The target is a DUF1934 domain-containing protein from Negativicoccus succinicivorans.

Target sequence: MKAVIITVNTLQRDENGQEESIELTTKGTYEKQGDVQILCYDESSLTGLTGTRTTLKLFPHSLVLMRDGKITQQQEFLPGTSQKSLYETPFGNVTLTMYTHELTHTLTNGEGEIELRYDVALEGVHANYNELIIRSREDGTN

Starting nanobody, numbered sequentially along the chain: QVQLQESGGGLVQAGGSLRLSCAASGSVPKNSVMGWYRQAPGKQREFVAISKSSIIYNAGSVKGRFTISRDNAKNTVYLQMNSLEPEDTAVYYCNVFQNFLLYWGQGTQVTVSA

The predicted pose of the binder on its target:
């Protein structure tokens, strides 16, 4: 397990082209198990998910996002497909559907970038288009 | 932050009607997804209806009986419930999905007597 600095940039675009973005920089961990690269970090108030830990499992051709804590979620992103997940909160659960347009990545030994473009729907109703860029670098020490 | 307040619940006889309201405080964009869910005793919370702009989706179990509408000037979503059945008895919750977050109201009780 390697200490890393993770920068997560999210961009959300509505049907009118209006964009909102959030950037989070945080400490996290990197691990590789076979061909699967794993990034793990804690969410913060910037994302509204304080108390939730996010795990990203990067496979050669897909990405699995898992959240555990204040919410529980497991979401697969496989380019060209729609995948459902259950978004679990203390107050109730909803069904999300993600259509993945593109997944590209250059992550090696905990350093590099993951880029994901997808649409999200809640109970079959389109909510927004999203871009997710995750950058990771080794947490340096002197 | 978004806060939601439901109102309009109560006791009604089967075949009757109720209109629920859900007022949102804070900034809620017109393109946010707002909707209604319900939870009967001993059951999981289930989807009832969802609205984004002019697009409306209803759960099959309430299709044709319930109508969702939205007043963006008042940041309020409504649920018109007609031809109510005892099986519609539940706590009704509104929600909004915005900025990767799901906000819930506290709920309003609807009780349909035979």
């Amino acid at each position: 397990m390697k200490a890393v600095i993770i920068t997560v940039n999210t961009l959300q675009r509505d049907e009118n082209g209006q964009e909102e973005s959030i950037e989070l920089t945080t400490k996290g961990t990197y691990e590789k198990q076979g061909d699967v690269q794993i990034l793990c970090y804690d969410e913060s108030s910037l994302t509204g998910l304080t108390g939730t830990r996010t795990t990203l499992k990067l496979f050669p051709h897909s990405l699995v996002l898992m959240r555990d804590g204040k919410i529980t979620q497991q979401q697969e992103f496989l380019p060209g497909t729609s995948q459902k997940s259950l978004y679990e909160t203390p107050f109730g659960n909803v069904t999300l559907t993600m259509y993945t347009h593109e997944l590209t990545h250059t992550l090696t030994n905990g350093e590099g970038e993951i880029e994901l473009r997808y649409d999200v729907a809640l109970e079959g109703v389109h909510a927004n288009y999203n871009e997710l860029i995750i950058r990771s670098r080794e947490d340096g020490t002197n | 932050q978004v806060q939601l307040q439901e109102s309009g619940g109560g006791l009604v006889q089967a075949g009757g009607s109720l209109r629920l309201s859900c007022a949102a405080s804070g900034s809620v964009p017109k393109n946010s997804v707002m909707g209604w869910y319900r939870q009967a005793p001993g059951k999981q919370r289930e989807f009832v209806a969802i609205s984004k702009s002019s697009i409306i989706y209803n759960a099959g179990s309430v299709k044709g009986r319930f109508t969702i509408s939205r007043d963006n000037a008042k940041n309020t979503v409504y649920l018109q419930m007609n031809s109510l059945e005892p099986e519609d008895t539940a706590v009704y919750y509104c929600n909004v999905f915005q900025n990767f977050l799901l906000y819930w109201g506290q709920g309003t009780q609807v009780t349909v007597s035979a």

All structures and effects on binding are computed from a model's assessment of the interface, and none is measured.

The first round makes I55R+N99Y+F100N. In the nanobody's CDR2, I55 has no steady contact; in CDR3, N99 hydrogen-bonds to target E20 and F100 rests against target Q12 and N130. By the model's reckoning, the variant is a stronger binder, and it becomes the parent sequence for further mutations. R55 finds no steady partner, while Y99 lies against Q12 and E20 and forms a backbone hydrogen bond with Q12. N100 hydrogen-bonds to target N128 and N130. An amide may suit this polar patch, though no single mutation can take the credit.

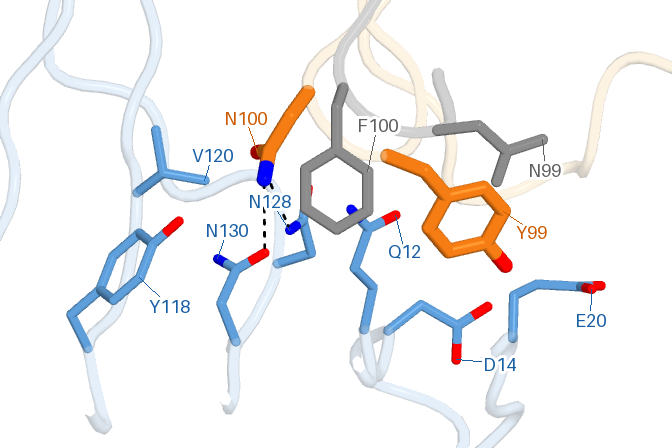
F100N and N99Y near target Q12, E20, N128 and N130, with old side chains gray, new ones orange and target residues blue. Dashes in these pictures mark polar contacts in a single prediction; the text follows the consensus of the predictions, so the two can differ.

Next comes Y57N+L102V. Y57, in CDR2, touches target V125, and L102, in CDR3, touches target Y87 and V94. All told, the variant is predicted to bind more strongly, and both mutations are kept. N57 hydrogen-bonds to the backbone of target E123. V102 retains the leucine's partners and adds a backbone hydrogen bond with Y87, perhaps because a shorter side chain lets the chains approach.

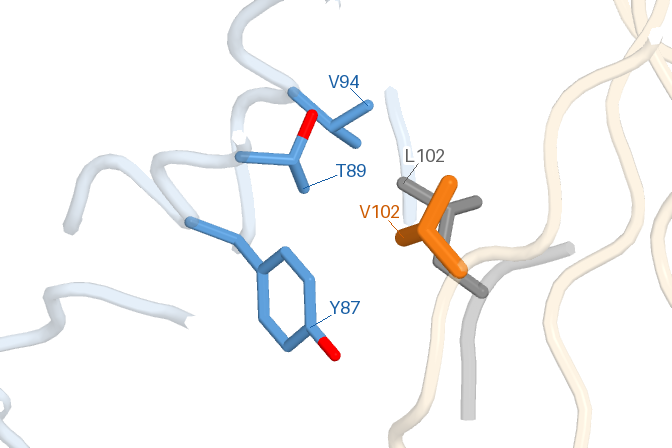
L102V beside target Y87, T89 and V94.

I50P+Y99P+V102I alters V102 again, along with CDR2's I50, which contacts target L122, E123 and V125, and Y99, now against target Q12, E20 and I22. The computed outcome is a steep decline. P50 keeps only V125, P99 keeps only Q12, and I102 loses the backbone bond with Y87. The prolines may also distort the nanobody, since proline restricts the backbone and lacks an amide hydrogen.

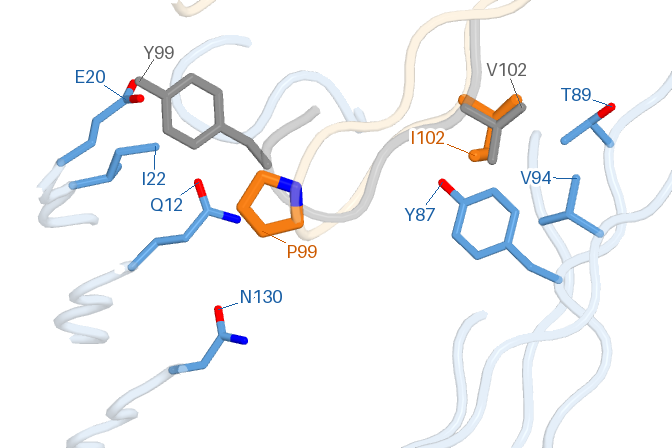
Y99P and V102I with target Q12, E20, Y87 and V94.

Y99K+N100Y replaces the same tyrosine and N100, which by now only grazes the target around N128 and N130. Once these are made, the modelled interaction is roughly preserved, and the parent sequence stays. K99 makes only glancing contacts, whereas Y100 meets target T10, I22 and T47 and hydrogen-bonds to T10 and, through its backbone, Y87. Gains and losses may cancel.

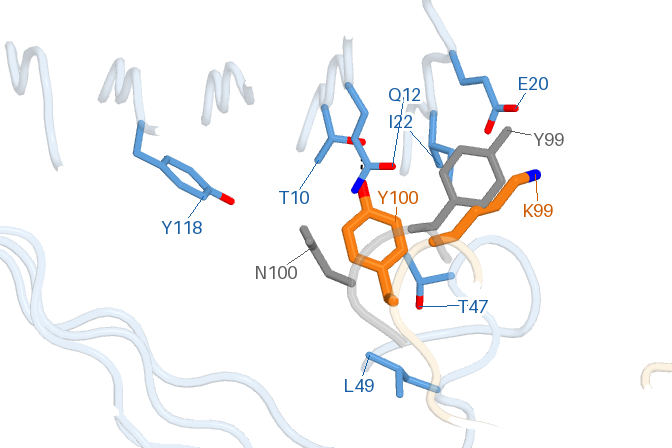
N100Y and Y99K near target T10, E20, I22 and T47.

Y99N+N100W revisits that pair, Y99 lying along target Q12, E20 and I22 and N100 loosely placed. By the model's reckoning, it binds about as well as the parent sequence and is set aside. N99 only brushes the target, while W100 settles against target M98, Y118 and V120. Position 100 seems to have room for large rings, without clear benefit in these combinations.

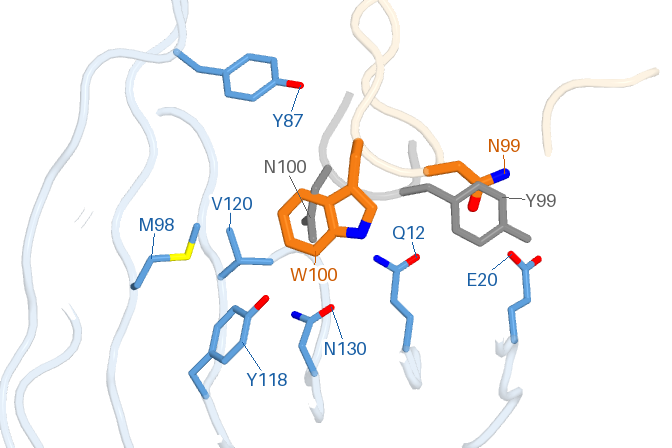
N100W and Y99N near target E20, M98, Y118 and V120.

The next round is S53M+L101T+V102L. CDR2's S53 skims target E15, CDR3's L101 rests on target G48 and L49, and V102 holds target Y87 and V94. All told, the variant is expected to bind more weakly. M53 has no steady contact, and T101 trades L49 for a hydrogen bond to the backbone of target T47. L102 loses the backbone bond with Y87, and framework W104 loses target T89 and F91. That stretch may sit less snugly, though the cause is not isolated.

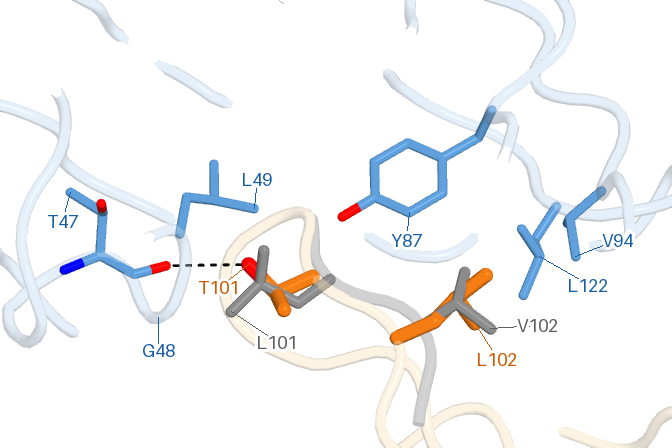
L101T and V102L with target T47, G48, Y87 and V94.

L101N alone replaces the leucine on target G48 and L49. The predicted outcome is essentially no change, so leucine stays. N101 hydrogen-bonds to the G48 backbone, which may compensate for the lost nonpolar contact.

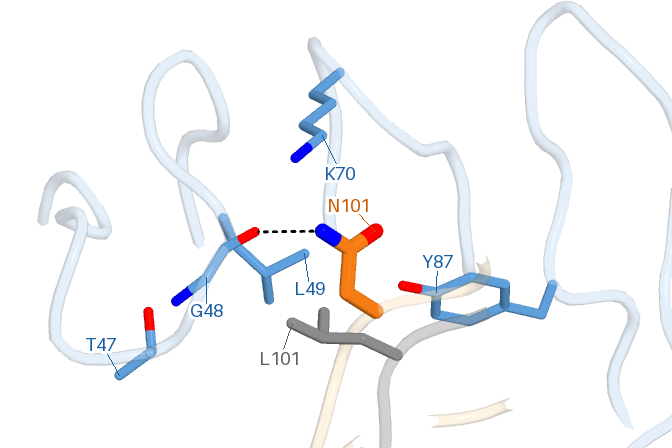
L101N beside target T47, G48 and L49.

L101S puts a smaller residue against the same target loop. Once it is made, the computed interaction remains about that of the parent sequence, which stands. Serine also bonds to the G48 backbone, suggesting that bulk is dispensable here.

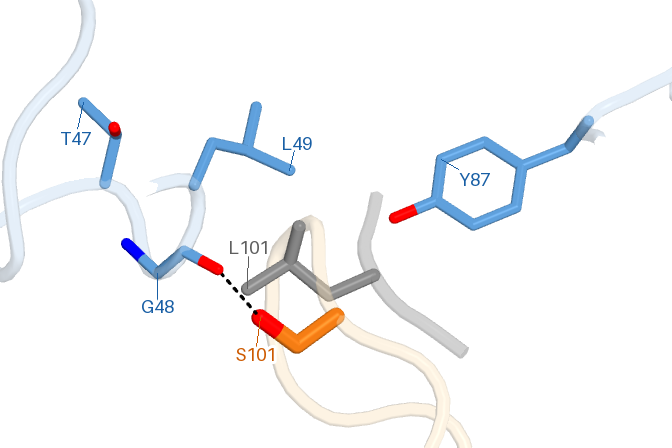
L101S beside target T47, G48 and L49.

R55I restores the original isoleucine in place of an arginine that now forms a salt bridge with target E15. By the model's reckoning, the variant binds about equally well, and arginine is retained. I55 touches target V125 instead, so the bridge appears replaceable.

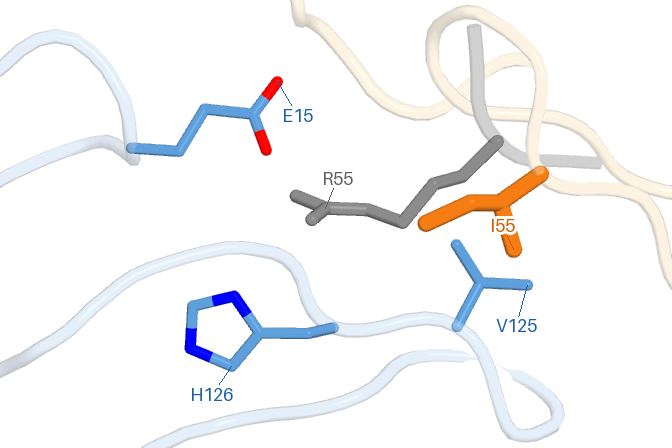
R55I near target E15, V125 and H126.

L101I moves the branch point of the side chain lying on target G48 and L49. All told, the variant is predicted to bind much as before and is not adopted. I101 keeps only L49, further evidence that this position is permissive.

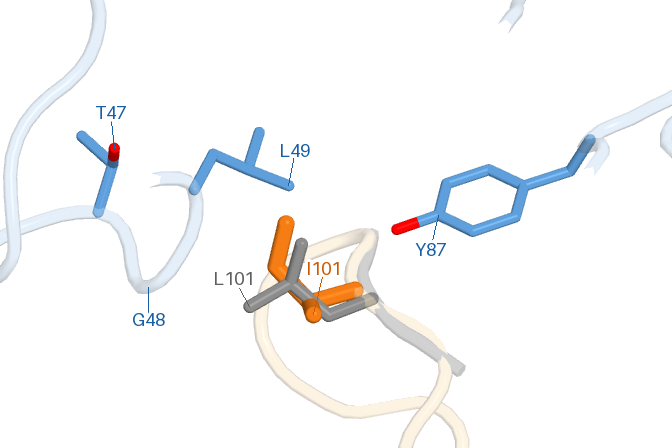
L101I beside target G48 and L49.

V102W replaces the valine that contacts target Y87 and V94. The modelled outcome is a decline. W102 reaches target L122 as well, but the backbone bond with Y87 disappears, and CDR3's F97 loses target L96, V120 and A127. The large ring probably crowds F97 off this hydrophobic patch.

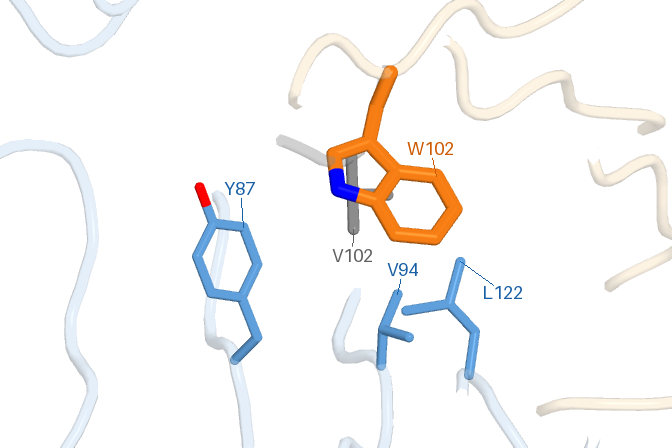
V102W with target Y87, V94 and L122.

Y99Q exchanges the ring against target Q12, E20 and I22 for an amide. Once it is made, the predicted interaction is strengthened, and this becomes the parent sequence. Q99 hydrogen-bonds to E20. A flexible donor plausibly serves that carboxylate better than a ring lying against it.

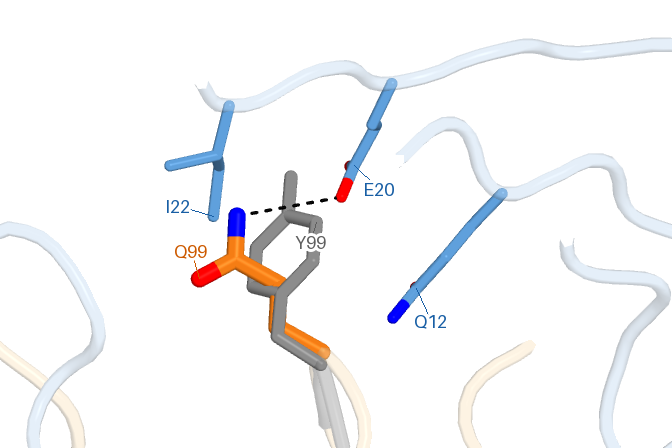
Y99Q near target Q12, E20 and I22.

V33Y+V102F changes CDR1's V33, which touches target A127, and V102, still on target Y87 and V94. By the model's reckoning, the variant is a far weaker binder. Y33 hydrogen-bonds to the backbone of target L122, V125 and A127, and F102 reaches L122. Yet, as with V102W, the Y87 bond from position 102 goes and F97 loses L96, V120 and A127. Crowding is again a likely explanation, despite the added contacts.

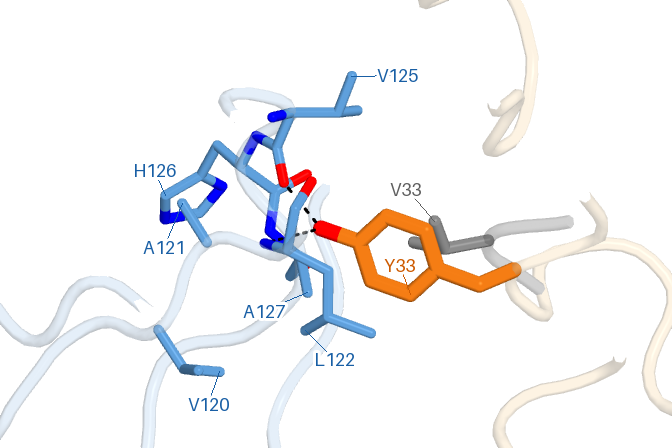
V33Y near target L122, V125 and A127.

In N58Y+N95E+Q99K, CDR2's N58 starts with no steady contact, CDR3's N95 grazes target V94, and Q99 bonds to target E20. All told, the variant is predicted to bind more strongly, and all three are carried forward. Y58 has no steady partner and E95 only brushes target L122, but K99 forms a salt bridge with E20, while nanobody K52 loses its bridge with target E15. The new charge pair may help, though it is not tested alone, and K99 made no such bridge alongside Y100.

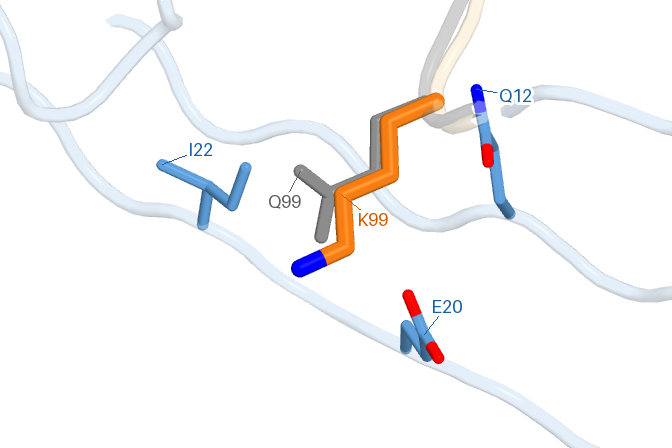
Q99K near target Q12, E20 and I22.

I56L+F97P alters CDR2's I56, at the fringe of target V125, and F97, which covers target L96, V120, L122 and A127. The computed outcome is a decline. L56 stays peripheral, P97 keeps only L122, and the bridge from K99 to E20 breaks. Proline likely leaves the hydrophobic patch uncovered and reshapes CDR3.

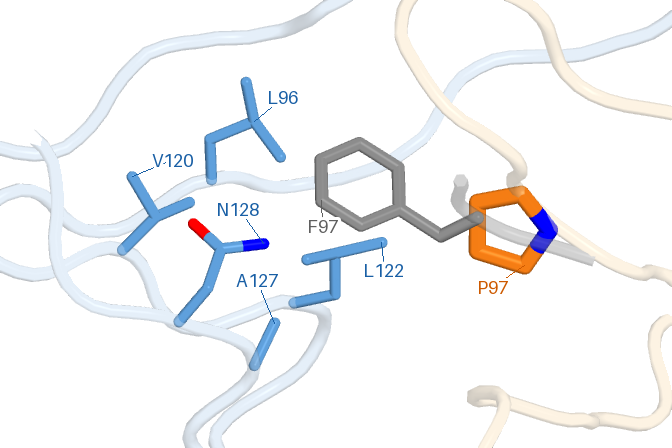
F97P with target L96, V120, L122 and A127.

I50F+I56V changes I50, against target L122, E123 and V125, and the peripheral I56. Once these are made, the modelled interaction is severely undermined. F50 keeps the same partners and V56 has no steady contact. The ring may fit poorly, but the contacts do not explain so large a drop.

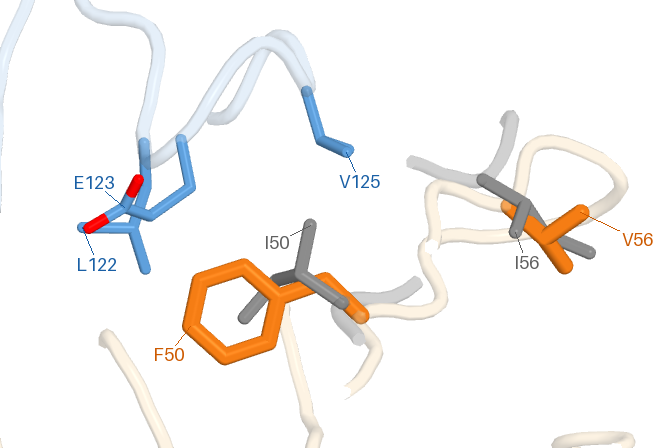
I50F and I56V near target L122, E123 and V125.

The best design is the one produced by N58Y+N95E+Q99K. It differs from the start by I55R+Y57N+N58Y+N95E+N99K+F100N+L102V and is predicted to bind far better, with a confidently modelled interface.

Final sequence: QVQLQESGGGLVQAGGSLRLSCAASGSVPKNSVMGWYRQAPGKQREFVAISKSSRINYAGSVKGRFTISRDNAKNTVYLQMNSLEPEDTAVYYCEVFQKNLVYWGQGTQVTVSA

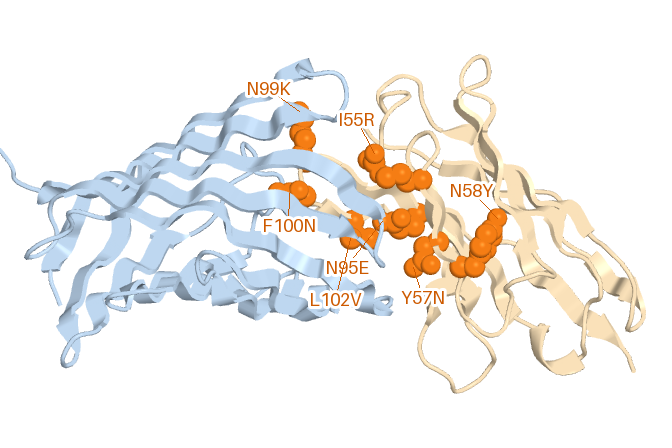
The final complex, with the target pale blue, the nanobody pale orange and side chains that differ from the start as orange spheres.

The predictions favor a closely fitted hydrophobic center: nanobody F97 over target L96, V120, L122 and A127, with compact V33 and I50 alongside it on L122. At 102 they favor valine, which touches target V94 and allows a backbone bond with Y87. Framework Y37, R45, F47 and W104 contact the target around F91, V94 and E123 at both start and finish, though none was varied.

Around that center, the predictions favor a flexible donor at 99, glutamine or lysine, facing target E20. N57 and N100 supply further hydrogen bonds in the best design, although their individual worth is unresolved. Positions 55 and 101 accept both polar and nonpolar residues, and 100 appears accommodating too. The changes to avoid, most seen only in combinations, are larger side chains at 102, aromatic rings at 33 or 50, and prolines at 50, 97 or 99.